Scientist: The target is endoribonuclease YoeB from Lactobacillaceae: MNNWHVQAVKSARKDLKKARQSNLNRALMEIIDTLRTNPYAQTQSFEKLTPPAAGKYSRRLNSQHRVVYIIDIPSHTVTILSAWSHYE

The starting antibody Fv, numbered sequentially along each chain, is: VH: QVQLVQSGAEVKKPGSSVKVSCKAFGGTFSNLVISWVRQAPGQGLEWMGRIIIIFGTTNYAQKFQGRVTLIADKSTNTAYMELSSLRSEDTAVYYCAGIDPSTDGFPFYIWGQGTMVTVSS VL: DIQMTQSPSSLSASVGDRVTITCRASQGIGYNLAWYQQKPEKAPKSLIYAADILQSGVPSRFSGSGSGTDFTLTISSLQPEDFATYYCQQTYTLPLTFGGGTKVEIK

Computed backbone of the complex, before any changes:
């Protein structure tokens, strides 16, 4: 079991709180649990984003919203970069 | 703000083992991820493995698998690297390097001062 | 394992010179690259994380750039204290492999 430290950049924290207070709360909690156990799991429409060199990954909250994150191997940490779009 | 202080130089015979200590000061030891890196005389840096202290998880480079053991003792805030079945090519300076993922900002390694291990008959 | 090829292996430069050191990964590693400075008989010192983020206390004459497979460390105006060996390290996947080093010597 790969217990990962999961954190968020300051700019993403507002969107995470919004998602937690919405009908997407269960989907968000499932994604957070996945990130803690295996951030590479082939679930939740897992995707390595373009360009690949940027090292960003996403998982879908629903058809319109996604959680975007990076994985840091040296610190064993997942950092959430964004979680919610106002314009999609 | 964490500082890492390593044990002193050692001279060992082939076939024996060495246990190098790395004591943490000024941080929260359990938050650290400690990597071990060695450098043979006149050579570059070689990653040996790491320990994720909060989870007790270890990962080793395949070259050292079966010979290296990484240990954390939370009661003394000390990490250890034990290397067994020593050979002359294990003569190197051994470094511990720590990273605290829970600090604000971007995590950087804090390096210990290094421990010279000489393996000679 | 990801091989890190660092070039040049050594260089000679004068105080005030712009120095450029390159590092190439055998596969794409995103921005997952660190740079270290090491002086003789001293521990390595972290300079740069995530290809271009300077550690606190590192002079602004140091900069990093690149992504994917090709990375550069630049010292814009070399100072006497910068004569050292520089290492890159990929931080993308285990084992966390280092480049072979670049020794920067006084001309």
């Amino acid at each position: 079991m790969n217990n990962w430290h999961v954190q968020a950049v300051k700019s993403a924290r507002k969107d995470l709180k919004k998602a937690r207070q919405s009908n997407l709360n269960r989907a968000l909690m499932e994604i957070i649990d996945t990130l803690r156990t295996n951030p590479y799991a082939q679930t939740q429409s897992f995707e390595k984003l373009t360009p690949p060199a940027a090292g960003k990954y996403s998982r879908r909250l629903n058809s319109q919203h996604r959680v975007v994150y990076i994985i840091d191997i040296p610190s064993h940490t997942v950092t959430i970069l964004s979680a919610w779009s106002h314009y999609e | 703000q964490v500082q890492l202080v390593q044990s002193g130089a050692e001279v060992k015979k082939p076939g024996s083992s060495v246990k190098v200590s790395c004591k943490a000061f000024g941080g929260t030891f359990s938050n650290l991820v400690i990597s071990w890196v060695r450098q043979a005389p006149g050579q570059g840096l070689e990653w040996m493995g790491r320990i994720i202290i909060i989870f007790g998880t270890t990962n080793y480079a395949q070259k050292f698998q079966g010979r290296v053991t990484l240990i954390a003792d939370k009661s003394t805030n000390t990490a250890y690297m034990e290397l067994s079945s020593l050979r002359s090519e294990d003569t190197a300076v051994y470094y511990c390097a720590g990273i605290d993922p829970s600090t604000d900002g971007f995590p950087f390694y804090i390096w210990g001062q290094g421990t010279m291990v000489t393996v000679s008959s | 394992d990801i091989q890190m090829t660092q070039s040049p292996s050594s260089l000679s430069a004068s105080v005030g010179d712009r120095v450029t050191i390159t590092c190439r990964a055998s596969q794409g590693i995103g921005y997952n690259l660190a740079w270290y400075q090491q002086k003789p008989e001293k521990a390595p010192k972290s300079l740069i994380y995530a290809a271009d983020i300077l550690q606190s206390g590192v002079p602004s004459r140091f900069s990093g750039s690149g992504s994917g497979t090709d990375f550069t460390l630049t010292i814009s105006s070399l100072q006497p204290e910068d004569f050292a060996t520089y290492y890159c390290q990929q931080t993308y996947t285990l084992p966390l492999t280092f480049g072979g080093g670049t020794k920067v010597e006084i001309k």

Colleague: All structures and outcomes here are model predictions, untested by experiment.

Scientist: After VH F55Y + VL G30A + VL Y92W, does the binder attach better?

Colleague: No, it is predicted to attach less well. Neither the starting design, our template, nor this mutant has a reliable pose, so contacts cannot tell us why.

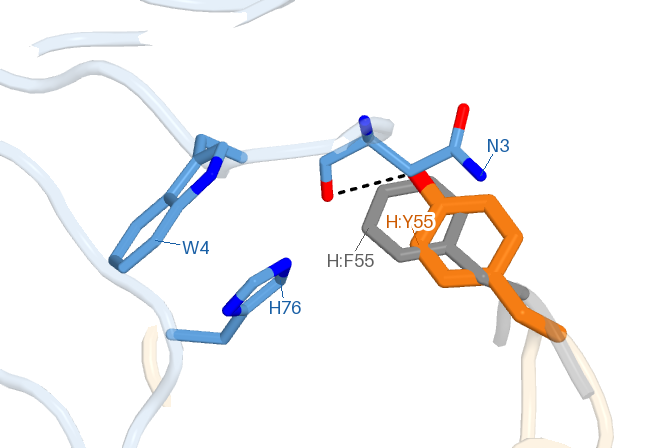
VH F55Y near target Asn3, Trp4 and His76, with the old side chain gray, the new one orange and target residues blue. Here and below, any dashes link polar atoms that lie close in one sampled model; only those that persist from model to model count as bonds in the text.

Scientist: Does VH S102R + VH Y109D + VL N32D undermine the template?

Colleague: Yes, predicted binding weakens. Three charges enter CDR-H3 and CDR-L1, but the placement is too uncertain to assign them partners.

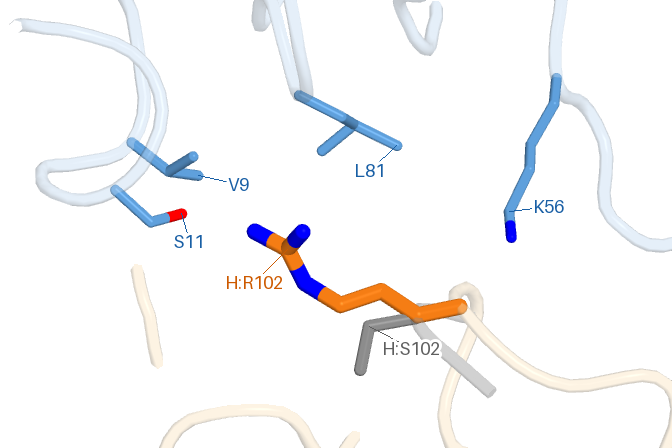
VH S102R near target Val9, Ser11, Lys56 and Leu81, with the old binder overlaid on the new pose.

Scientist: With VH R50L + VH Y109D + VL Y49F, would the complex be more or less stable?

Colleague: Less stable, the model suggests. CDR-H2 loses a positive charge, CDR-H3 gains a negative one and the VL framework loses a hydroxyl, again without a dependable pose.

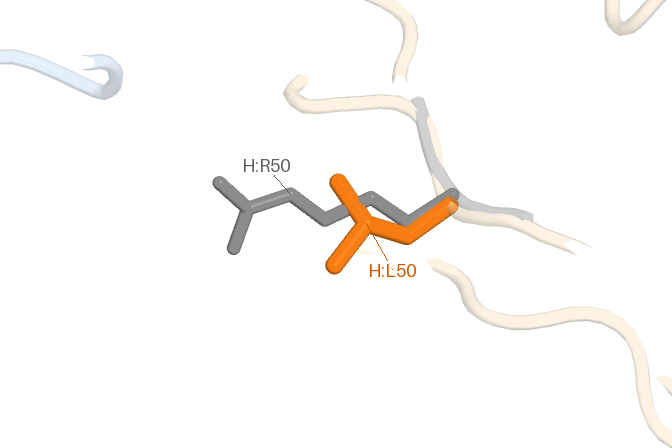
VH R50L, with the old binder overlaid on the new pose and no target residue close enough to draw.

Scientist: Suppose VH F55I + VH P107F were present. Would it be a poorer binder?

Colleague: Yes, a poorer one by prediction. CDR-H2 gives up an aromatic ring and CDR-H3 gains one, but the docking stays unresolved, so the cause is unclear.

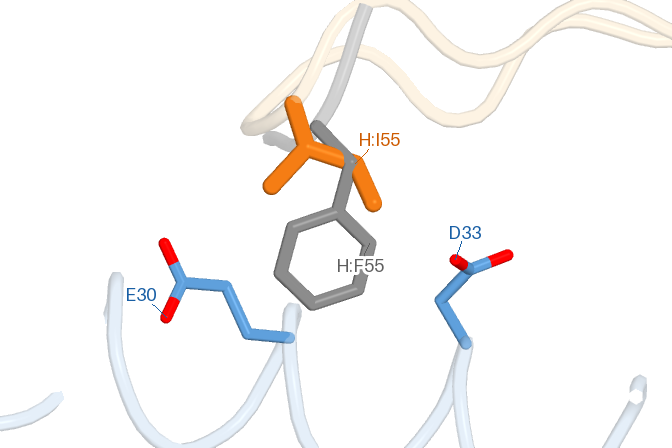
VH F55I near target Glu30 and Asp33, with the old binder overlaid on the new pose.

Scientist: Does VH D104S + VL G30D improve binding, or is it a liability?

Colleague: It greatly improves predicted binding, and this mutant becomes the template. A defined pose emerges, in which VL Asp30 of CDR-L1 forms a salt bridge with target Lys48 and packs against Ala53 in a nearby helix. Glycine has no side chain to offer either. VH Ser104 makes no lasting contact, so the bridge is the likelier explanation, though removing the CDR-H3 charge may also help.

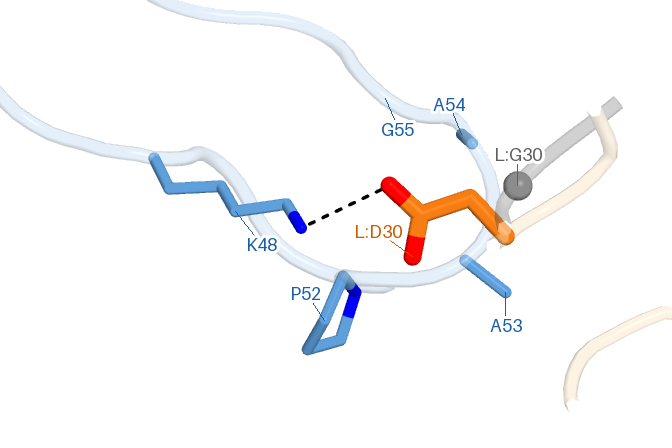
VL G30D beside target Lys48 and Pro52 to Gly55.

Scientist: Does VH I52M + VH F55L + VL L94N make it attach better?

Colleague: No, predicted attachment is far weaker, and the pose becomes uncertain. In the template, VH Ile52 rests against target His76, VH Phe55 against Asn3 and Trp4, and VL Leu94 against Ile73. A flexible methionine, a lost ring and a polar amide could each loosen that packing.

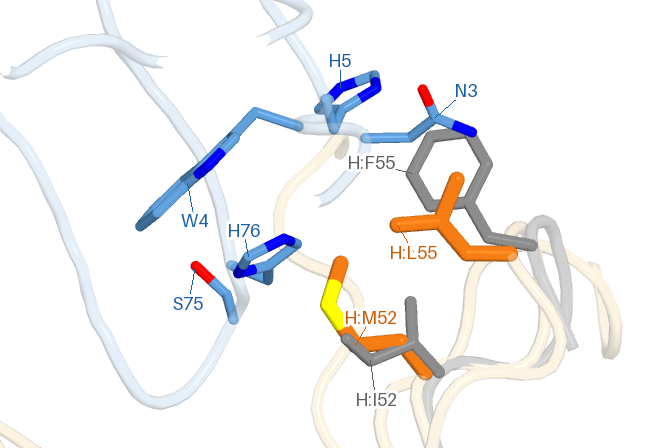
VH F55L + VH I52M overlaid on the earlier pose, near target Asn3, Trp4, His5, Ser75 and His76.

Scientist: Does VH R50L + VH P101D + VH S102D undermine what the template does well?

Colleague: Yes, severely in the model, leaving no clear pose. VH Arg50 hydrogen-bonds to the backbone of target Ile73 and Pro74, which a leucine side chain cannot do. VH Pro101 packs against target His5 and Thr77 while its backbone bonds to Gln7, and VH Ser102 only grazes His5 and Gln7. Paired aspartates may be costly to bury against these strands.

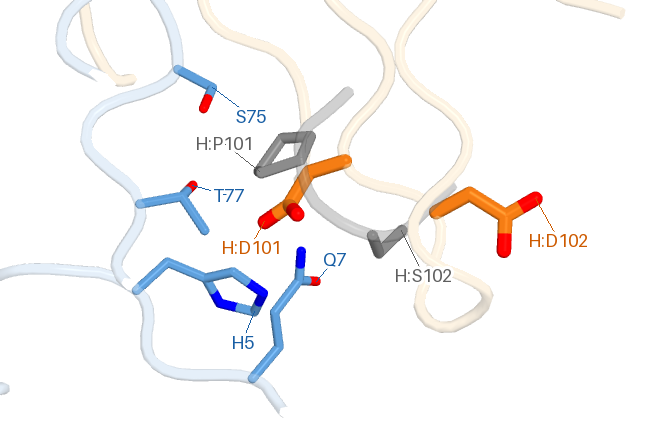
VH P101D + VH S102D overlaid on the earlier pose, near target His5, Gln7, Ser75 and Thr77.

Scientist: Would VH P101L + VL D30S + VL Y92S make the complex more or less stable?

Colleague: Much less stable, as computed, and the pose shifts. VL Ser30 keeps the packing on target Ala53 and bonds to its backbone, but loses the Lys48 bridge. VH Leu101 lies against target Ser75, giving up proline's contacts with His5, Gln7 and Thr77. VL position 92 brushes target Ile73 either way, so the other losses look more important.

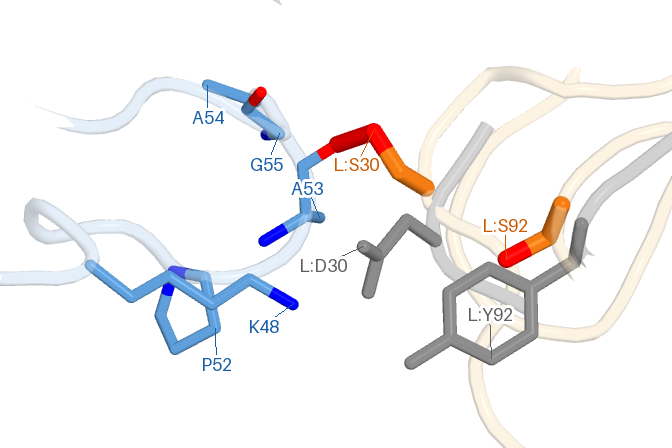
VL D30S + VL Y92S, with target Lys48 and Pro52 to Gly55.

Scientist: Suppose we had VH F55Y + VH P101R + VL D30G. A poorer binder?

Colleague: Yes, predicted to be far poorer, with no settled pose. Glycine removes the charge facing target Lys48, a long arginine replaces the compact proline against His5, and tyrosine adds a hydroxyl to the ring beside Asn3 and Trp4. Any of these could contribute.

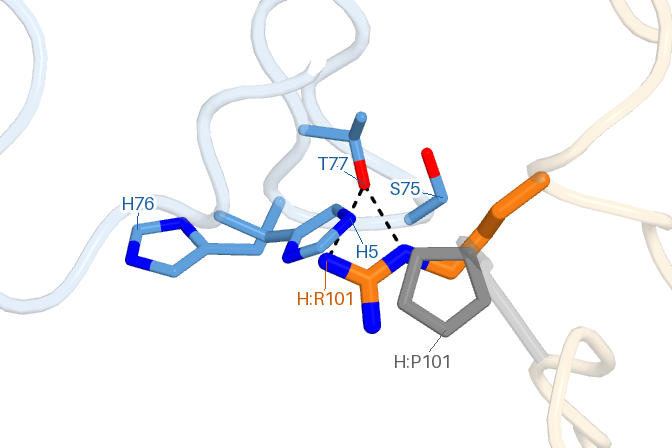
VH P101R near target His5, Ser75, His76 and Thr77.

Scientist: Is VH I99L + VL D30Y + VL Y31D an improvement or a liability?

Colleague: A major predicted liability, and the pose is no longer trustworthy. VH Ile99 packs against target Pro74 and Ser75, where leucine branches differently. VL Tyr31 covers target Ala53 and Ala54, with a backbone hydrogen bond to Ala53. Moving the acid one place along CDR-L1 may strand it against those alanines while leaving Lys48 unpaired.

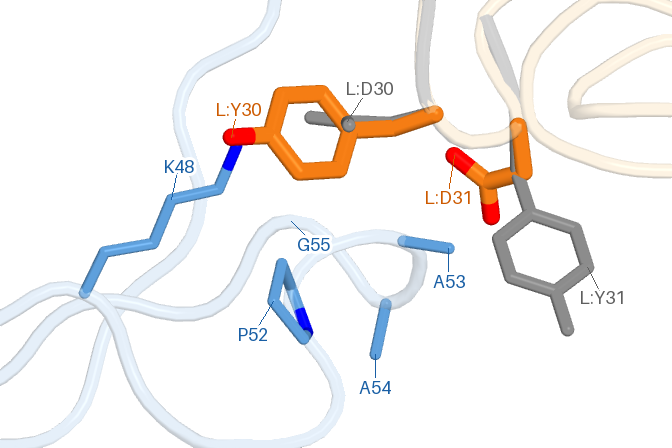
VL Y31D + VL D30Y overlaid on the earlier pose, near target Lys48 and Pro52 to Gly55.

Scientist: After just VH F55Y + VL D30G, does it attach better?

Colleague: No, far less well in the prediction, and without a reliable pose. VH Pro101 is intact here, so this pair suffices for the damage. I suspect the missing bridge to target Lys48, but cannot exclude the extra hydroxyl near Asn3 and Trp4.

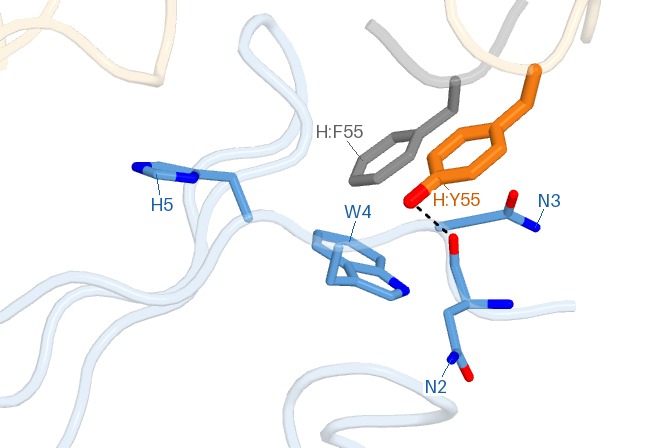
VH F55Y near target Asn2, Asn3, Trp4 and His5.

Scientist: Does VH R50W + VL T91M + VL Y92F undermine the template?

Colleague: Yes, predicted binding falls sharply and the placement becomes doubtful. Tryptophan is unlikely to reproduce the bonds from VH Arg50 to the backbone of target Ile73 and Pro74. Methionine may crowd Pro74, where the small VL Thr91 packs. VL Tyr92 has only a glancing contact with target Ile73 to lose.

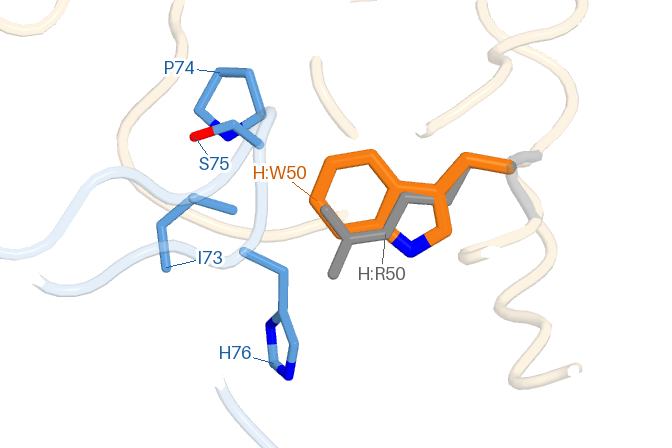
VH R50W overlaid on the earlier pose, near target Ile73 to His76.

Scientist: If VH T57K + VL Y49K + VL Y92F went in, would the complex be more or less stable?

Colleague: More stable by prediction, making this the new template. At VL framework position 49, tyrosine's hydrogen bond to target Asp72 becomes a lysine salt bridge. That charge pairing plausibly explains the gain, although it is not isolated. VH Lys57 skims target Asn3, where threonine had no steady contact, and VL Phe92 still brushes Ile73. VH Arg50 loses its bond to the target's Pro74 backbone.

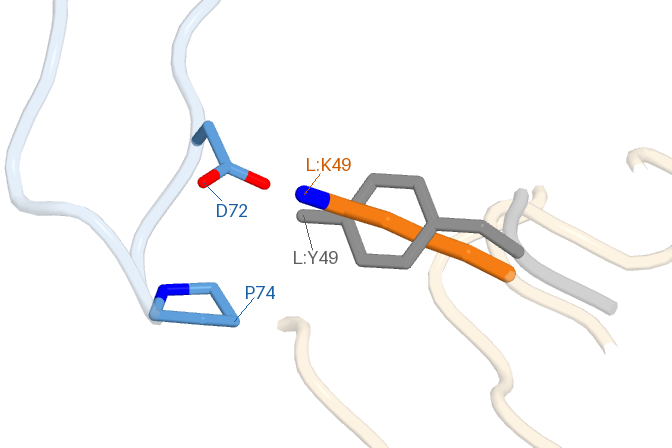
VL Y49K beside target Asp72 and Pro74.

Scientist: Suppose VH K57T + VH S102A + VL D30G were present. Would it bind more poorly?

Colleague: Yes, much more poorly, the model says. VL Gly30 loses the bridge to target Lys48 and the packing on Gly55, and hardly reaches Ala53. VH Thr57 drops the light touch on target Asn3, VH Ala102 just grazes His5, and VH Phe55 stops packing on His76. The lost bridge again looks the likeliest cause.

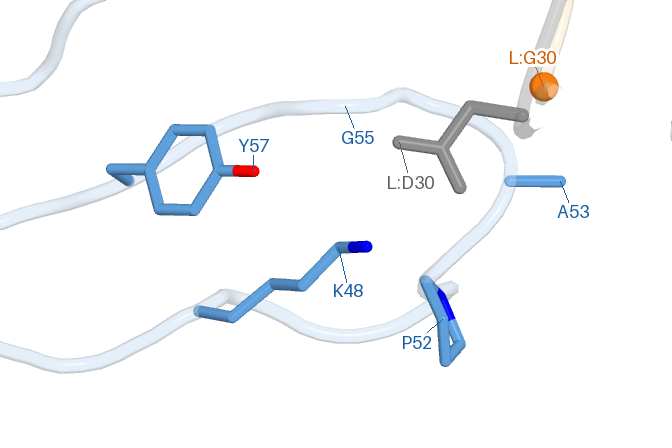
VL D30G near target Lys48, Pro52, Ala53, Gly55 and Tyr57.

Scientist: Does VL K49Y + VL L96R help binding, or is it a liability?

Colleague: It is a large predicted liability, with no clear pose. Tyrosine gives up the salt bridge to target Asp72, but an earlier template docks with that tyrosine. So I also suspect arginine, which brings bulk and charge where VL Leu96 of CDR-L3 meets the nonpolar ring of target Pro74.

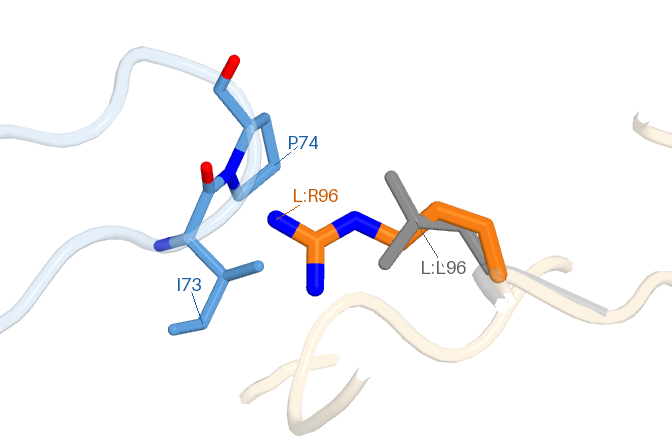
VL L96R overlaid on the earlier pose, near target Ile73 and Pro74.

Scientist: After VH I53P + VH I54F + VL Y31L, does it attach better?

Colleague: Yes, predicted attachment improves, and this becomes the template. VH Phe54 packs against target His5, where isoleucine made no steady contact. VH position 53 stays off the target, though proline might stiffen CDR-H2. VL Leu31 touches target Ala53 and Ala54 more lightly than tyrosine did, and VL Leu96 no longer packs on Pro74. The new ring contact may outweigh those losses, but the mutations come together.

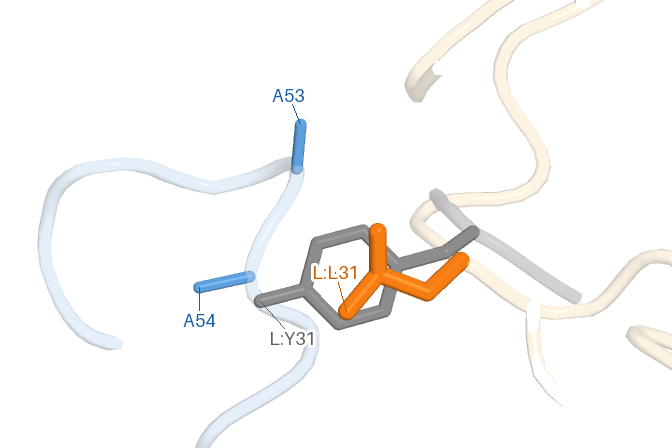
VL Y31L beside target Ala53 and Ala54.

Scientist: Does VL D30Q + VL L96N undermine the template?

Colleague: Yes, heavily in the prediction. VL Gln30 still packs on target Ala53 and Gly55 and adds a hydrogen bond to Tyr57, while VL Leu31 gains a backbone bond to Ala53. Yet neutral glutamine cannot form the Lys48 salt bridge, and these bonds apparently do not replace it. VL position 96 goes from grazing target Ile73 to grazing Pro74 too, and its new polarity may also cost something.

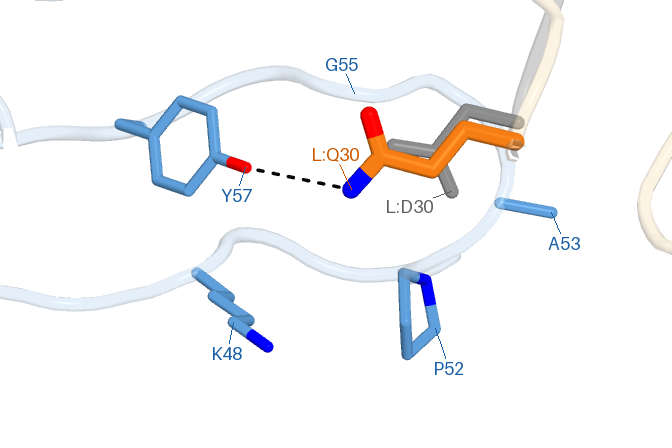
VL D30Q near target Lys48, Pro52, Ala53, Gly55 and Tyr57.

Scientist: Which design is best overall?

Colleague: The one carrying VH I53P + I54F + T57K + D104S and VL G30D + Y31L + Y49K + Y92F. It is predicted to bind far better than the start, with a confidently modelled interface: VH: QVQLVQSGAEVKKPGSSVKVSCKAFGGTFSNLVISWVRQAPGQGLEWMGRIIPFFGKTNYAQKFQGRVTLIADKSTNTAYMELSSLRSEDTAVYYCAGIDPSTSGFPFYIWGQGTMVTVSS VL: DIQMTQSPSSLSASVGDRVTITCRASQGIDLNLAWYQQKPEKAPKSLIKAADILQSGVPSRFSGSGSGTDFTLTISSLQPEDFATYYCQQTFTLPLTFGGGTKVEIK

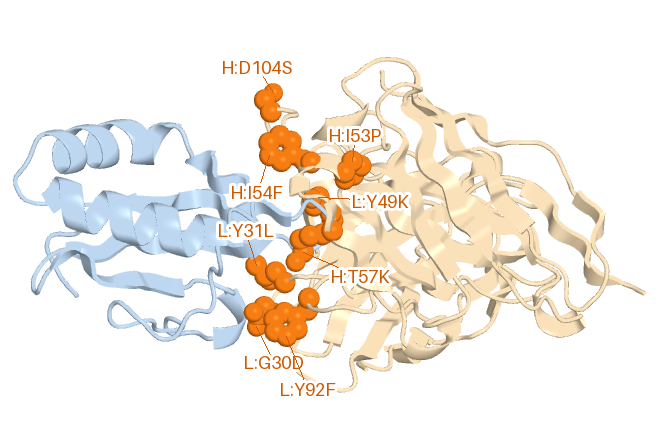
The final complex, with the target pale blue, the binder pale orange and side chains that differ from the start as orange spheres.

Scientist: What does this target want from a binder?

Colleague: The predictions favor two charge pairs: VL Asp30 with target Lys48, and VL Lys49 with target Asp72. Every mutant that gives up Asp30 fares far worse, though always with other mutations present.

They also favor close packing around the target's Ile73 to His76 stretch. VL Leu94 meets Ile73, while VL Thr91, VH Ile99 and VH Tyr109 meet Pro74. VH Val33 and Ile99 cover Ser75, and VH Ile52 covers His76. VH Arg50 supplies hydrogen bonds to His76 and the Ile73 backbone.

Near the target's N-terminus, rings are favored: VH Phe54 and Pro101 against His5, and VH Phe55 across Asn2 to His5 and His76, with VH Lys57 alongside Asn3.

The combinations to avoid, by these predictions, neutralize or move the acid at VL 30, replace VH Arg50 or Pro101, or put charged or polar side chains into the nonpolar packing around target Ile73 and Pro74.